# A minibinder against a YdhG-like protein

The target was a YdhG-like domain-containing protein from Actinomycetota, possibly a single domain of it. Its binding site spanned several strands, adjoining loops and a helical stretch rich in basic residues.

Target sequence: MPRTVIDDYLDTVAPVPRATLEKLRQDLHSLLPGVEECISYGLPAFRHDGVVLAAFAAGKQFCSYYPMSGSVLSRIPEAERFEQTKGSLHFDHDRPLPKALVKKMVNERRRIELEKRAKRVKK

Starting minibinder, 68 residues: PEALKARVARVLEEGGENAMDALMDFVAELLDNAEEEEDFLDEEEIEEATDEVVAAYRKKMAEKASDN

The two are predicted to dock like this:
């Protein structure tokens, strides 16, 4: 895979969170074949079928996953054990998110997007 | 869009060390409300306005760091 803006971001991250976010990056590519890496909202982000479905960051104290909707995390029981806000899920620098959880977050965000598109077509 | 940019800038300034989490909570709410209200800015407009403000914010923070 050619170098992207996300490689530039990860080069600035300390080795432990870098490895953790690299695993998340690889999981997102596995879950979303053809996903585009970009910088969106000032963050390393993942665009699929014209919309940003996920973003992440390495913070000083923890990594964050951004599900791109305030309605995703509340619908996923497996997310409850992580510190979170409505729009962010926090995980330790050395504890990669389970792929199954990433899959559920991505799929819920995609469900929301497909529902929006269906409403736009009917109107 | 200028009102949106002003709100984004305020969220970033008030967020401190958690500015990006605060921003993404705000953005997530905007994206959810755009679905509920058909006359609101769409996702692309929110993204573009937000990117512009984040870039300016980071340039400002980088200039402060180099002055120290």
């Amino acid at each position: 895979m050619p170098r992207t803006v996300i490689d530039d971001y990860l080069d600035t991250v300390a080795p432990v969170p870098r490895a953790t976010l690299e695993k998340l990056r690889q999981d997102l590519h596995s879950l979303l074949p053809g996903v585009e890496e970009c910088i969106s909202y000032g963050l390393p982000a993942f665009r699929h079928d014209g919309v940003v479905l996920a973003a992440f960051a390495a913070g000083k104290q923890f990594c964050s996953y951004y599900p791109m909707s305030g309605s995703v995390l509340s619908r996923i029981p497996e997310a409850e054990r992580f510190e979170q806000t409505k729009g962010s899920l926090h995980f330790d620098h050395d504890r990669p998110l389970p792929k199954a959880l990433v899959k559920k977050m991505v799929n819920e965000r995609r469900r929301i997007e497909l529902e929006k598109r269906a409403k736009r077509v009917k109107k | 869009p200028e009102a949106l940019k002003a709100r984004v800038a305020r969220v970033l300034e008030e967020g401190g060390e958690n500015a990006m989490d605060a921003l993404m909570d705000f953005v997530a709410e905007l994206l959810d409300n755009a679905e509920e209200e058909e006359d609101f800015l769409d996702e692309e407009e929110i993204e573009e306005a937000t990117d512009e403000v984040v870039a300016a914010y980071r340039k400002k923070m980088a200039e402060k760091a180099s002055d120290n």

The binder's second helix lay across target residues L43, Y66 and M68, while its third ran beside the target's S40, Y41 and G42. All structures and outcomes described here were computed, and none was measured. Each design was made from, and compared with, the best one so far, called the reference. Changes always refer to the binder.

## 1. A28G

A28G was predicted to leave binding essentially unchanged and was not kept. Alanine had rested against target S69, whereas glycine only grazed S69 and G70. The methyl group apparently contributed little.

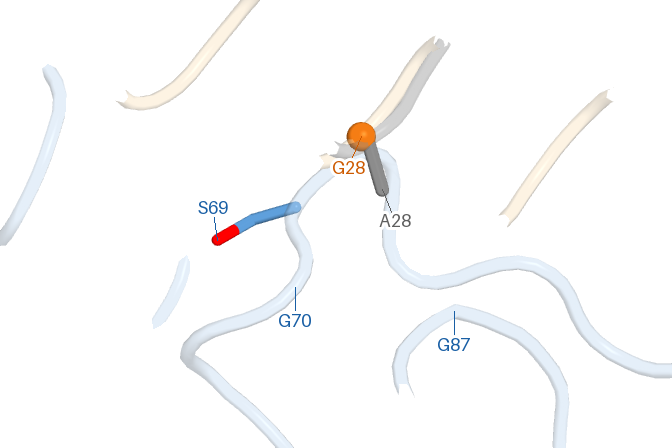
A28G near target S69, G70 and G87, with the old side chain in gray, the new in orange and target residues in blue. Throughout, dashed lines are the polar contacts of just the one model drawn; the description keeps to bonds found in a majority of the models.

## 2. A28P, E35K and E43Y

Together, A28P, E35K and E43Y were predicted to weaken binding. Proline reached target M68, K35 lost contact with target K116, and Y43 exchanged a salt bridge to target R109 for hydrogen bonds to E113 and K116. Binder M24 and L31 both lost packing, perhaps because proline distorted their helix.

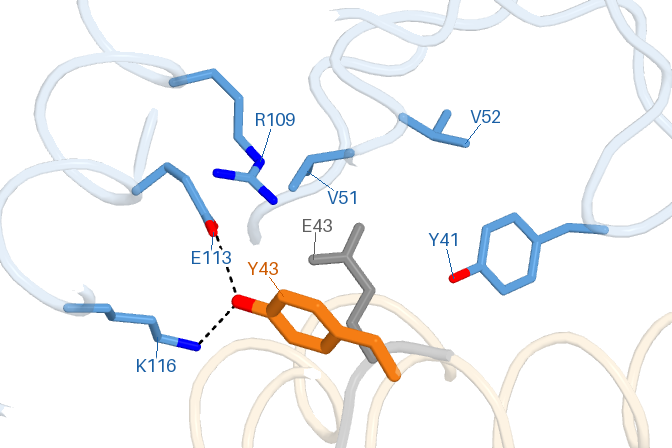
E43Y beside target R109, E113 and K116.

## 3. D25L, E43K and E47G

The design with D25L, E43K and E47G was predicted to destabilize the complex greatly. Leucine met target K86 but could not reproduce the hydrogen bonds to T85 and G87. Glycine gave up a hydrogen bond to target S40 and a salt bridge to R47. K43 paired with target E113, which apparently could not offset the loss of two polar anchors.

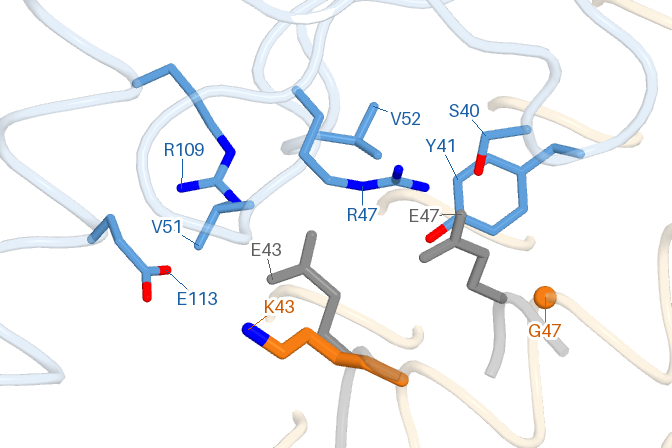
E43K and E47G with target S40, Y41, R47, R109 and E113.

## 4. N18K

N18K made no appreciable difference to predicted binding, so the starting design remained the reference. Lysine lay against target F62, which asparagine had only brushed, but this added loop contact brought no evident benefit.

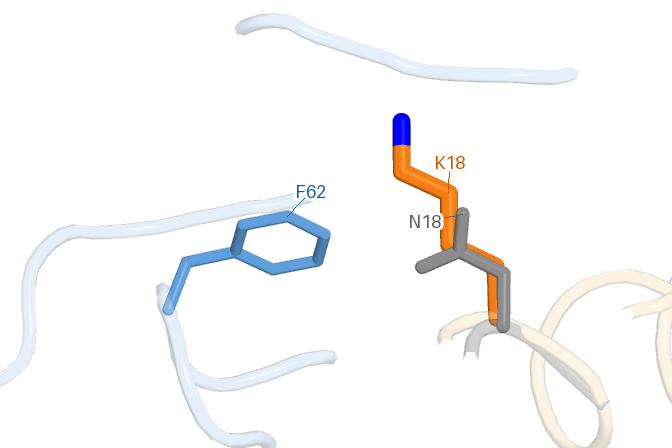
N18K next to target F62.

## 5. D25N, E35V and V54L

Combining D25N, E35V and V54L was predicted to weaken binding. N25 kept the hydrogen bond to the target's G87 backbone but lost the one to T85. V35 left target K116, and the larger L54 packed against target Y41 instead of G42. The cost could not be assigned to any one change.

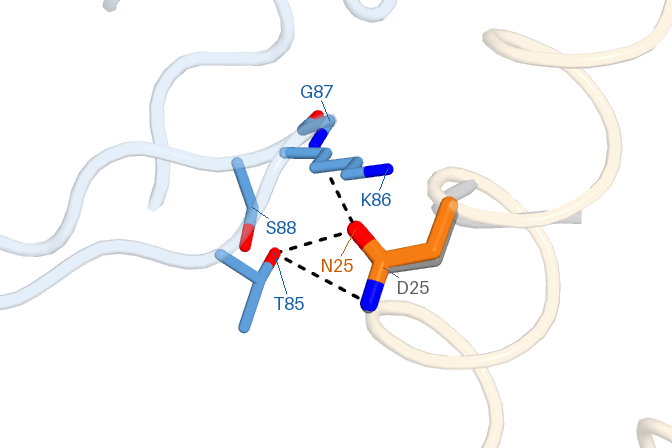
D25N beside target T85, K86, G87 and S88.

## 6. E17K, L23E and E43Q

E17K, L23E and E43Q were predicted to destabilize the complex severely. In the reference, E17 and L23 had only skimmed the target, while E43 paired with target R109. The new design could not be placed reliably, so its contacts offered no explanation.

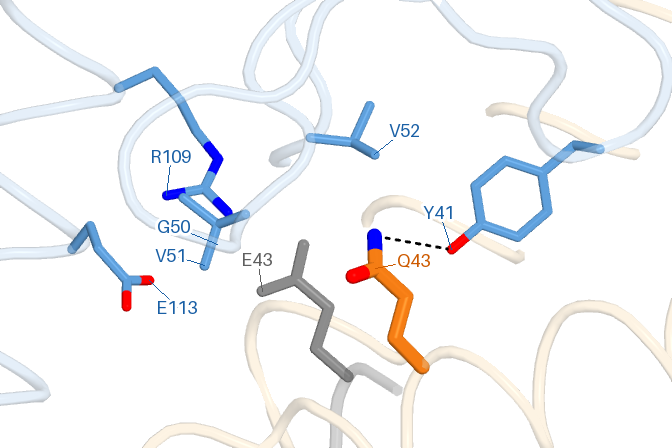
E43Q with target Y41, V51, V52, R109 and E113.

## 7. D32N, E43D and D51E

The changes D32N, E43D and D51E were predicted to weaken binding. N32 preserved the hydrogen bonds to the target's S69–S71 loop, and D43 formed salt bridges with target R109 and K116. E51, however, lost the bonds to the backbone of target Y41 and G42, suggesting that a longer side chain fitted poorly there.

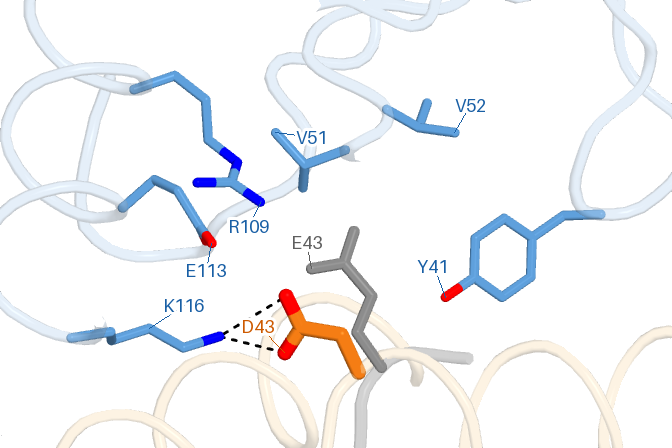
E43D among target R109, E113 and K116.

## 8. N18L, D32S and E47Q

Introducing N18L, D32S and E47Q was predicted to destabilize the complex. Leucine gained packing against target F62, but the short S32 held only the target's G70 backbone, releasing S69 and S71. Q47 still touched target Y41 but lost the bonds to S40 and R47. These polar losses probably outweighed the new contact.

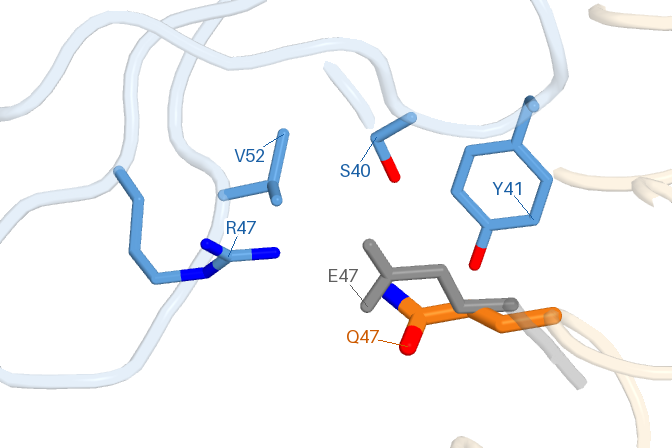
E47Q near target S40, Y41, R47 and V52.

## 9. L31D, E43K and D51M

Binding was predicted to weaken with L31D, E43K and D51M. Aspartate removed leucine's nonpolar contact with target M68, and K43 found no stable partner. Methionine lay against target Y41 and G42 without hydrogen bonding to their backbone. Binder D32 also turned from target S69 toward K86, so the disturbance extended beyond the changed residues.

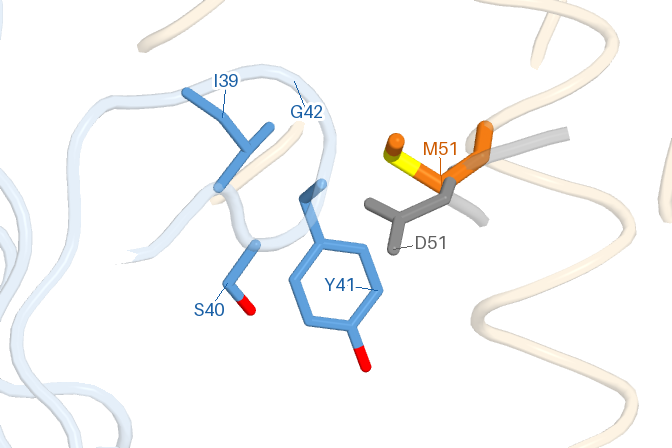
D51M beside target I39, S40, Y41 and G42.

## 10. M24R

M24R alone was predicted to weaken binding drastically. Methionine had nestled among target Y41, L43, Y66 and M68, and with arginine no dependable arrangement of the complex emerged. This hydrophobic pocket probably could not accommodate a charged group, which is costly to remove from water.

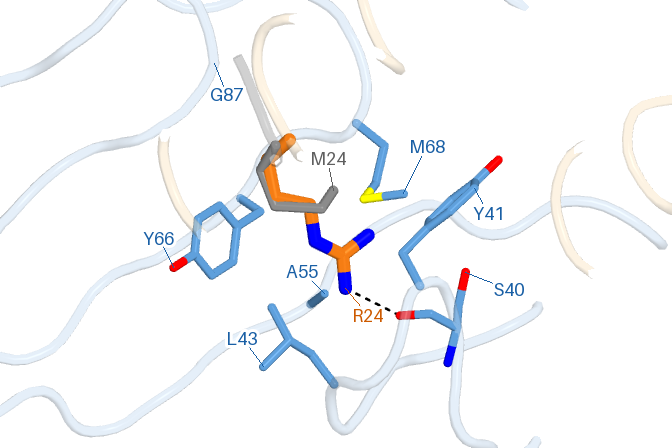
M24R with target Y41, L43, Y66 and M68.

## 11. D21Y, L23I and E43K

D21Y, L23I and E43K were together predicted to destabilize the complex. Tyrosine kept a hydrogen bond to target S64, replaced those to Y66 and H90 with packing, and reached F62. I23 made no lasting contact, while K43 paired with target E113 in place of R109. These exchanges did not clearly explain the decline.

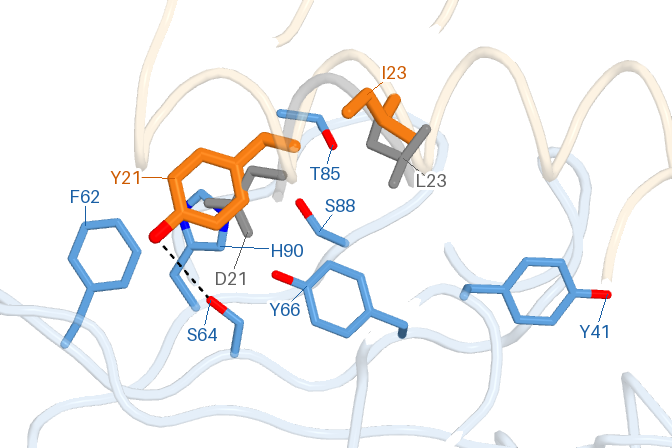
D21Y and L23I with target Y41, F62, S64, Y66 and H90.

## 12. D21E, E43W and E47D

With D21E, E43W and E47D, binding was predicted to weaken sharply. The original residues had bonded to the target around H90, R109 and R47, respectively. Altering length or bulk at all three sites may have broken those links, but the modelled placement was too uncertain to tell.

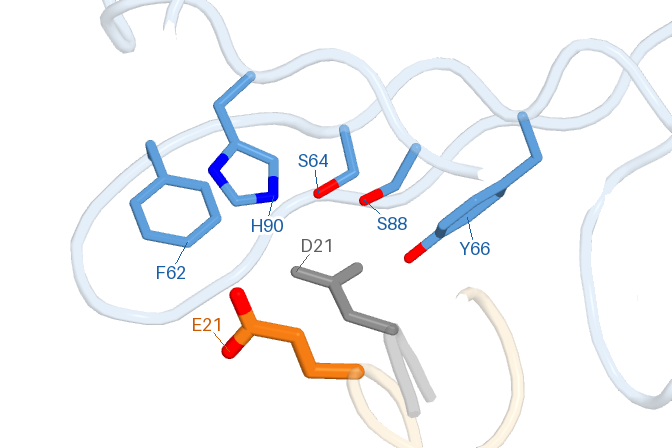
D21E, overlaid on the reference pose, near target S64, Y66 and H90.

## 13. D25Q, E47Q and D51N

Changing acids to amides through D25Q, E47Q and D51N was predicted to destabilize the complex. N51 retained its hydrogen bonds to the target backbone, but Q25 lost those to target T85 and G87, and Q47 lost its links to target S40 and R47. Binder L31 also slipped off target M68. The pattern suggested that the carboxylates at binder positions 25 and 47 mattered.

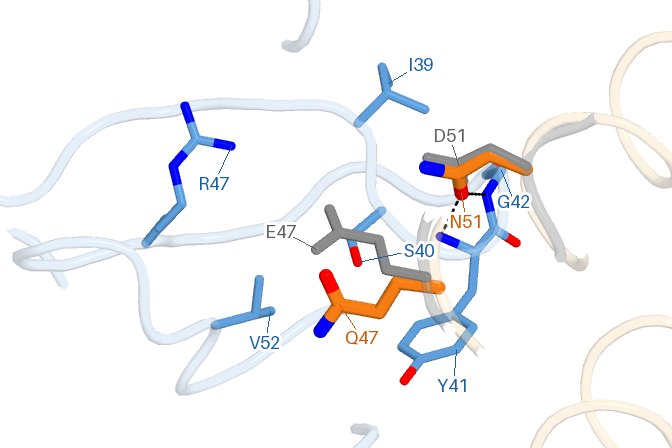
E47Q and D51N beside target S40, Y41, G42 and R47.

## 14. D21I

D21I was predicted to strengthen binding, and this design became the reference. Isoleucine gave up aspartate's hydrogen bonds to target S64, Y66 and H90 and packed against F62. In these aromatic surroundings, the bonds may not have repaid the cost of partly burying a charge, a cost that a compact nonpolar residue avoids.

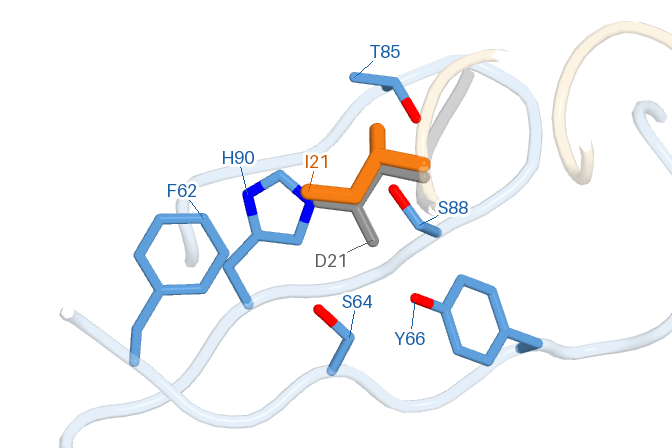
D21I among target F62, S64, Y66 and H90.

## 15. L31F

L31F was predicted to weaken binding and was discarded. Phenylalanine still touched target M68, but the residue's backbone hydrogen bond to target K116 disappeared. Its neighbor D32 moved from target S69 toward G70 and K86, suggesting that the ring was too bulky to preserve the local fit.

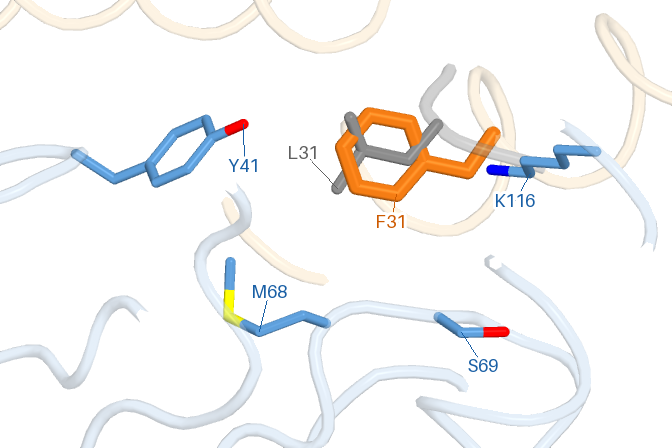
L31F near target Y41, M68, S69 and K116.

## 16. V8A, E29D and T50V

V8A, E29D and T50V were predicted to stabilize the complex, and all were carried forward. D29 formed a salt bridge with target K86, where glutamate had made no steady contact. Valine kept threonine's packing against target Y41 while offering the ring a less polar surface. Binder position 8 stayed outside the interface, and E43 lost a salt bridge to target K116 present in the reference. No single change could be credited.

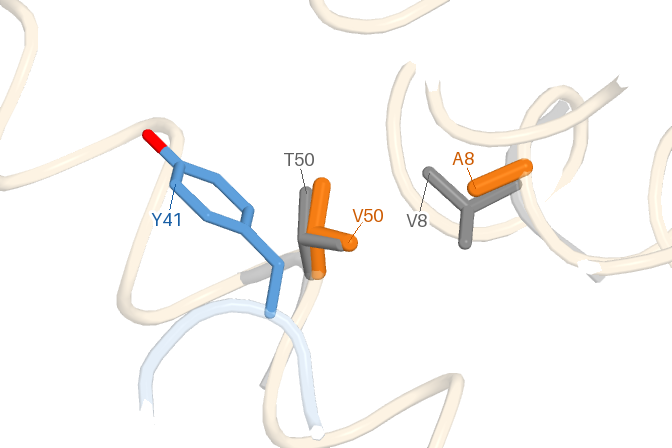
T50V and V8A, shown with target Y41.

## 17. P1S, A28G and D51S

Adding P1S, A28G and D51S was predicted to strengthen binding, giving a new reference. G28 formed a backbone-to-backbone hydrogen bond with target G70 in place of alanine's contact with S69. S51 kept the bond to the target's Y41 backbone but not to G42, and binder V54 gained packing on Y41. S1 had no steady partner. Since A28G alone had been neutral earlier, the gain may have depended on the other changes.

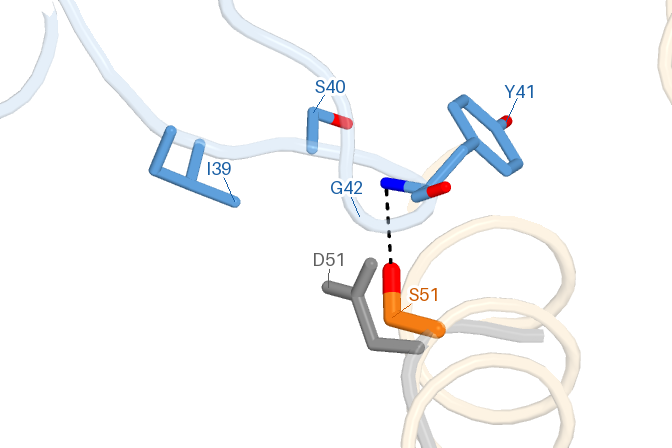
D51S beside target I39, S40, Y41 and G42.

## 18. I21E, G28A and D32S

I21E, G28A and D32S were predicted to destabilize the complex greatly and were not kept. Glutamate hydrogen bonded to target S64, Y66, S88 and H90, but returned a charge to the aromatic patch. A28 kept the backbone bond to target G70, so that bond did not require glycine. S32 lost target S69 and S71, and binder E35 lost its salt bridge to target R120. Charge burial and the lost bonds were both plausible causes.

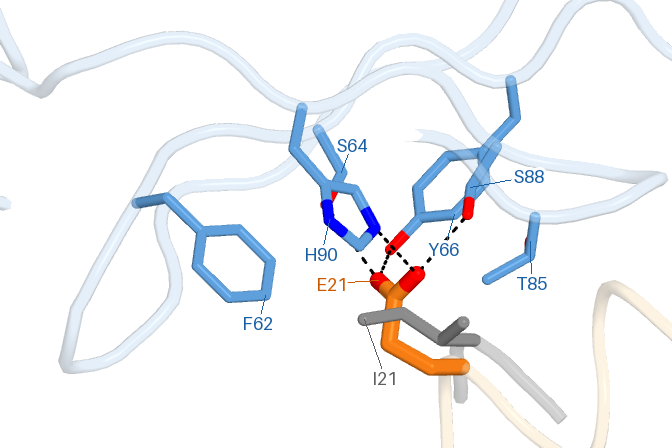
I21E among target F62, S64, Y66, S88 and H90.

## What the predictions favored

Design 17 was the best overall and was predicted to bind far more strongly than the start. It carried P1S, V8A, D21I, A28G, E29D, T50V and D51S.

Final sequence: SEALKARAARVLEEGGENAMIALMDFVGDLLDNAEEEEDFLDEEEIEEAVSEVVAAYRKKMAEKASDN

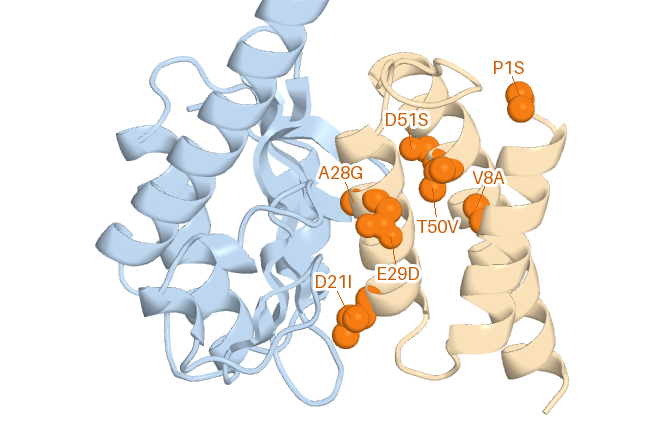
The final complex, with the target in pale blue, the binder in pale orange and side chains that differ from the start as orange spheres.

The predictions favored a nonpolar center on the binder: M24 in the pocket of target Y41, L43, Y66 and M68, isoleucine at 21 against target F62, and leucine at 31 against target M68. Binder valines at 27, 50 and 54 surrounded target Y41.

Around that center, they favored acidic binder residues, although this evidence came from combined changes. D25 held target T85 and G87, D29 met K86, D32 gripped the S69–S71 loop, E43 faced R109 and K116, and E47 joined S40 and R47. Close to the target backbone, a small residue suited binder position 28 and a short hydrogen-bonding one suited 51.

The predictions argued against arginine at binder position 24, an acid at 21, phenylalanine at 31, and combinations that stripped the polar bonds from 25, 32 or 47.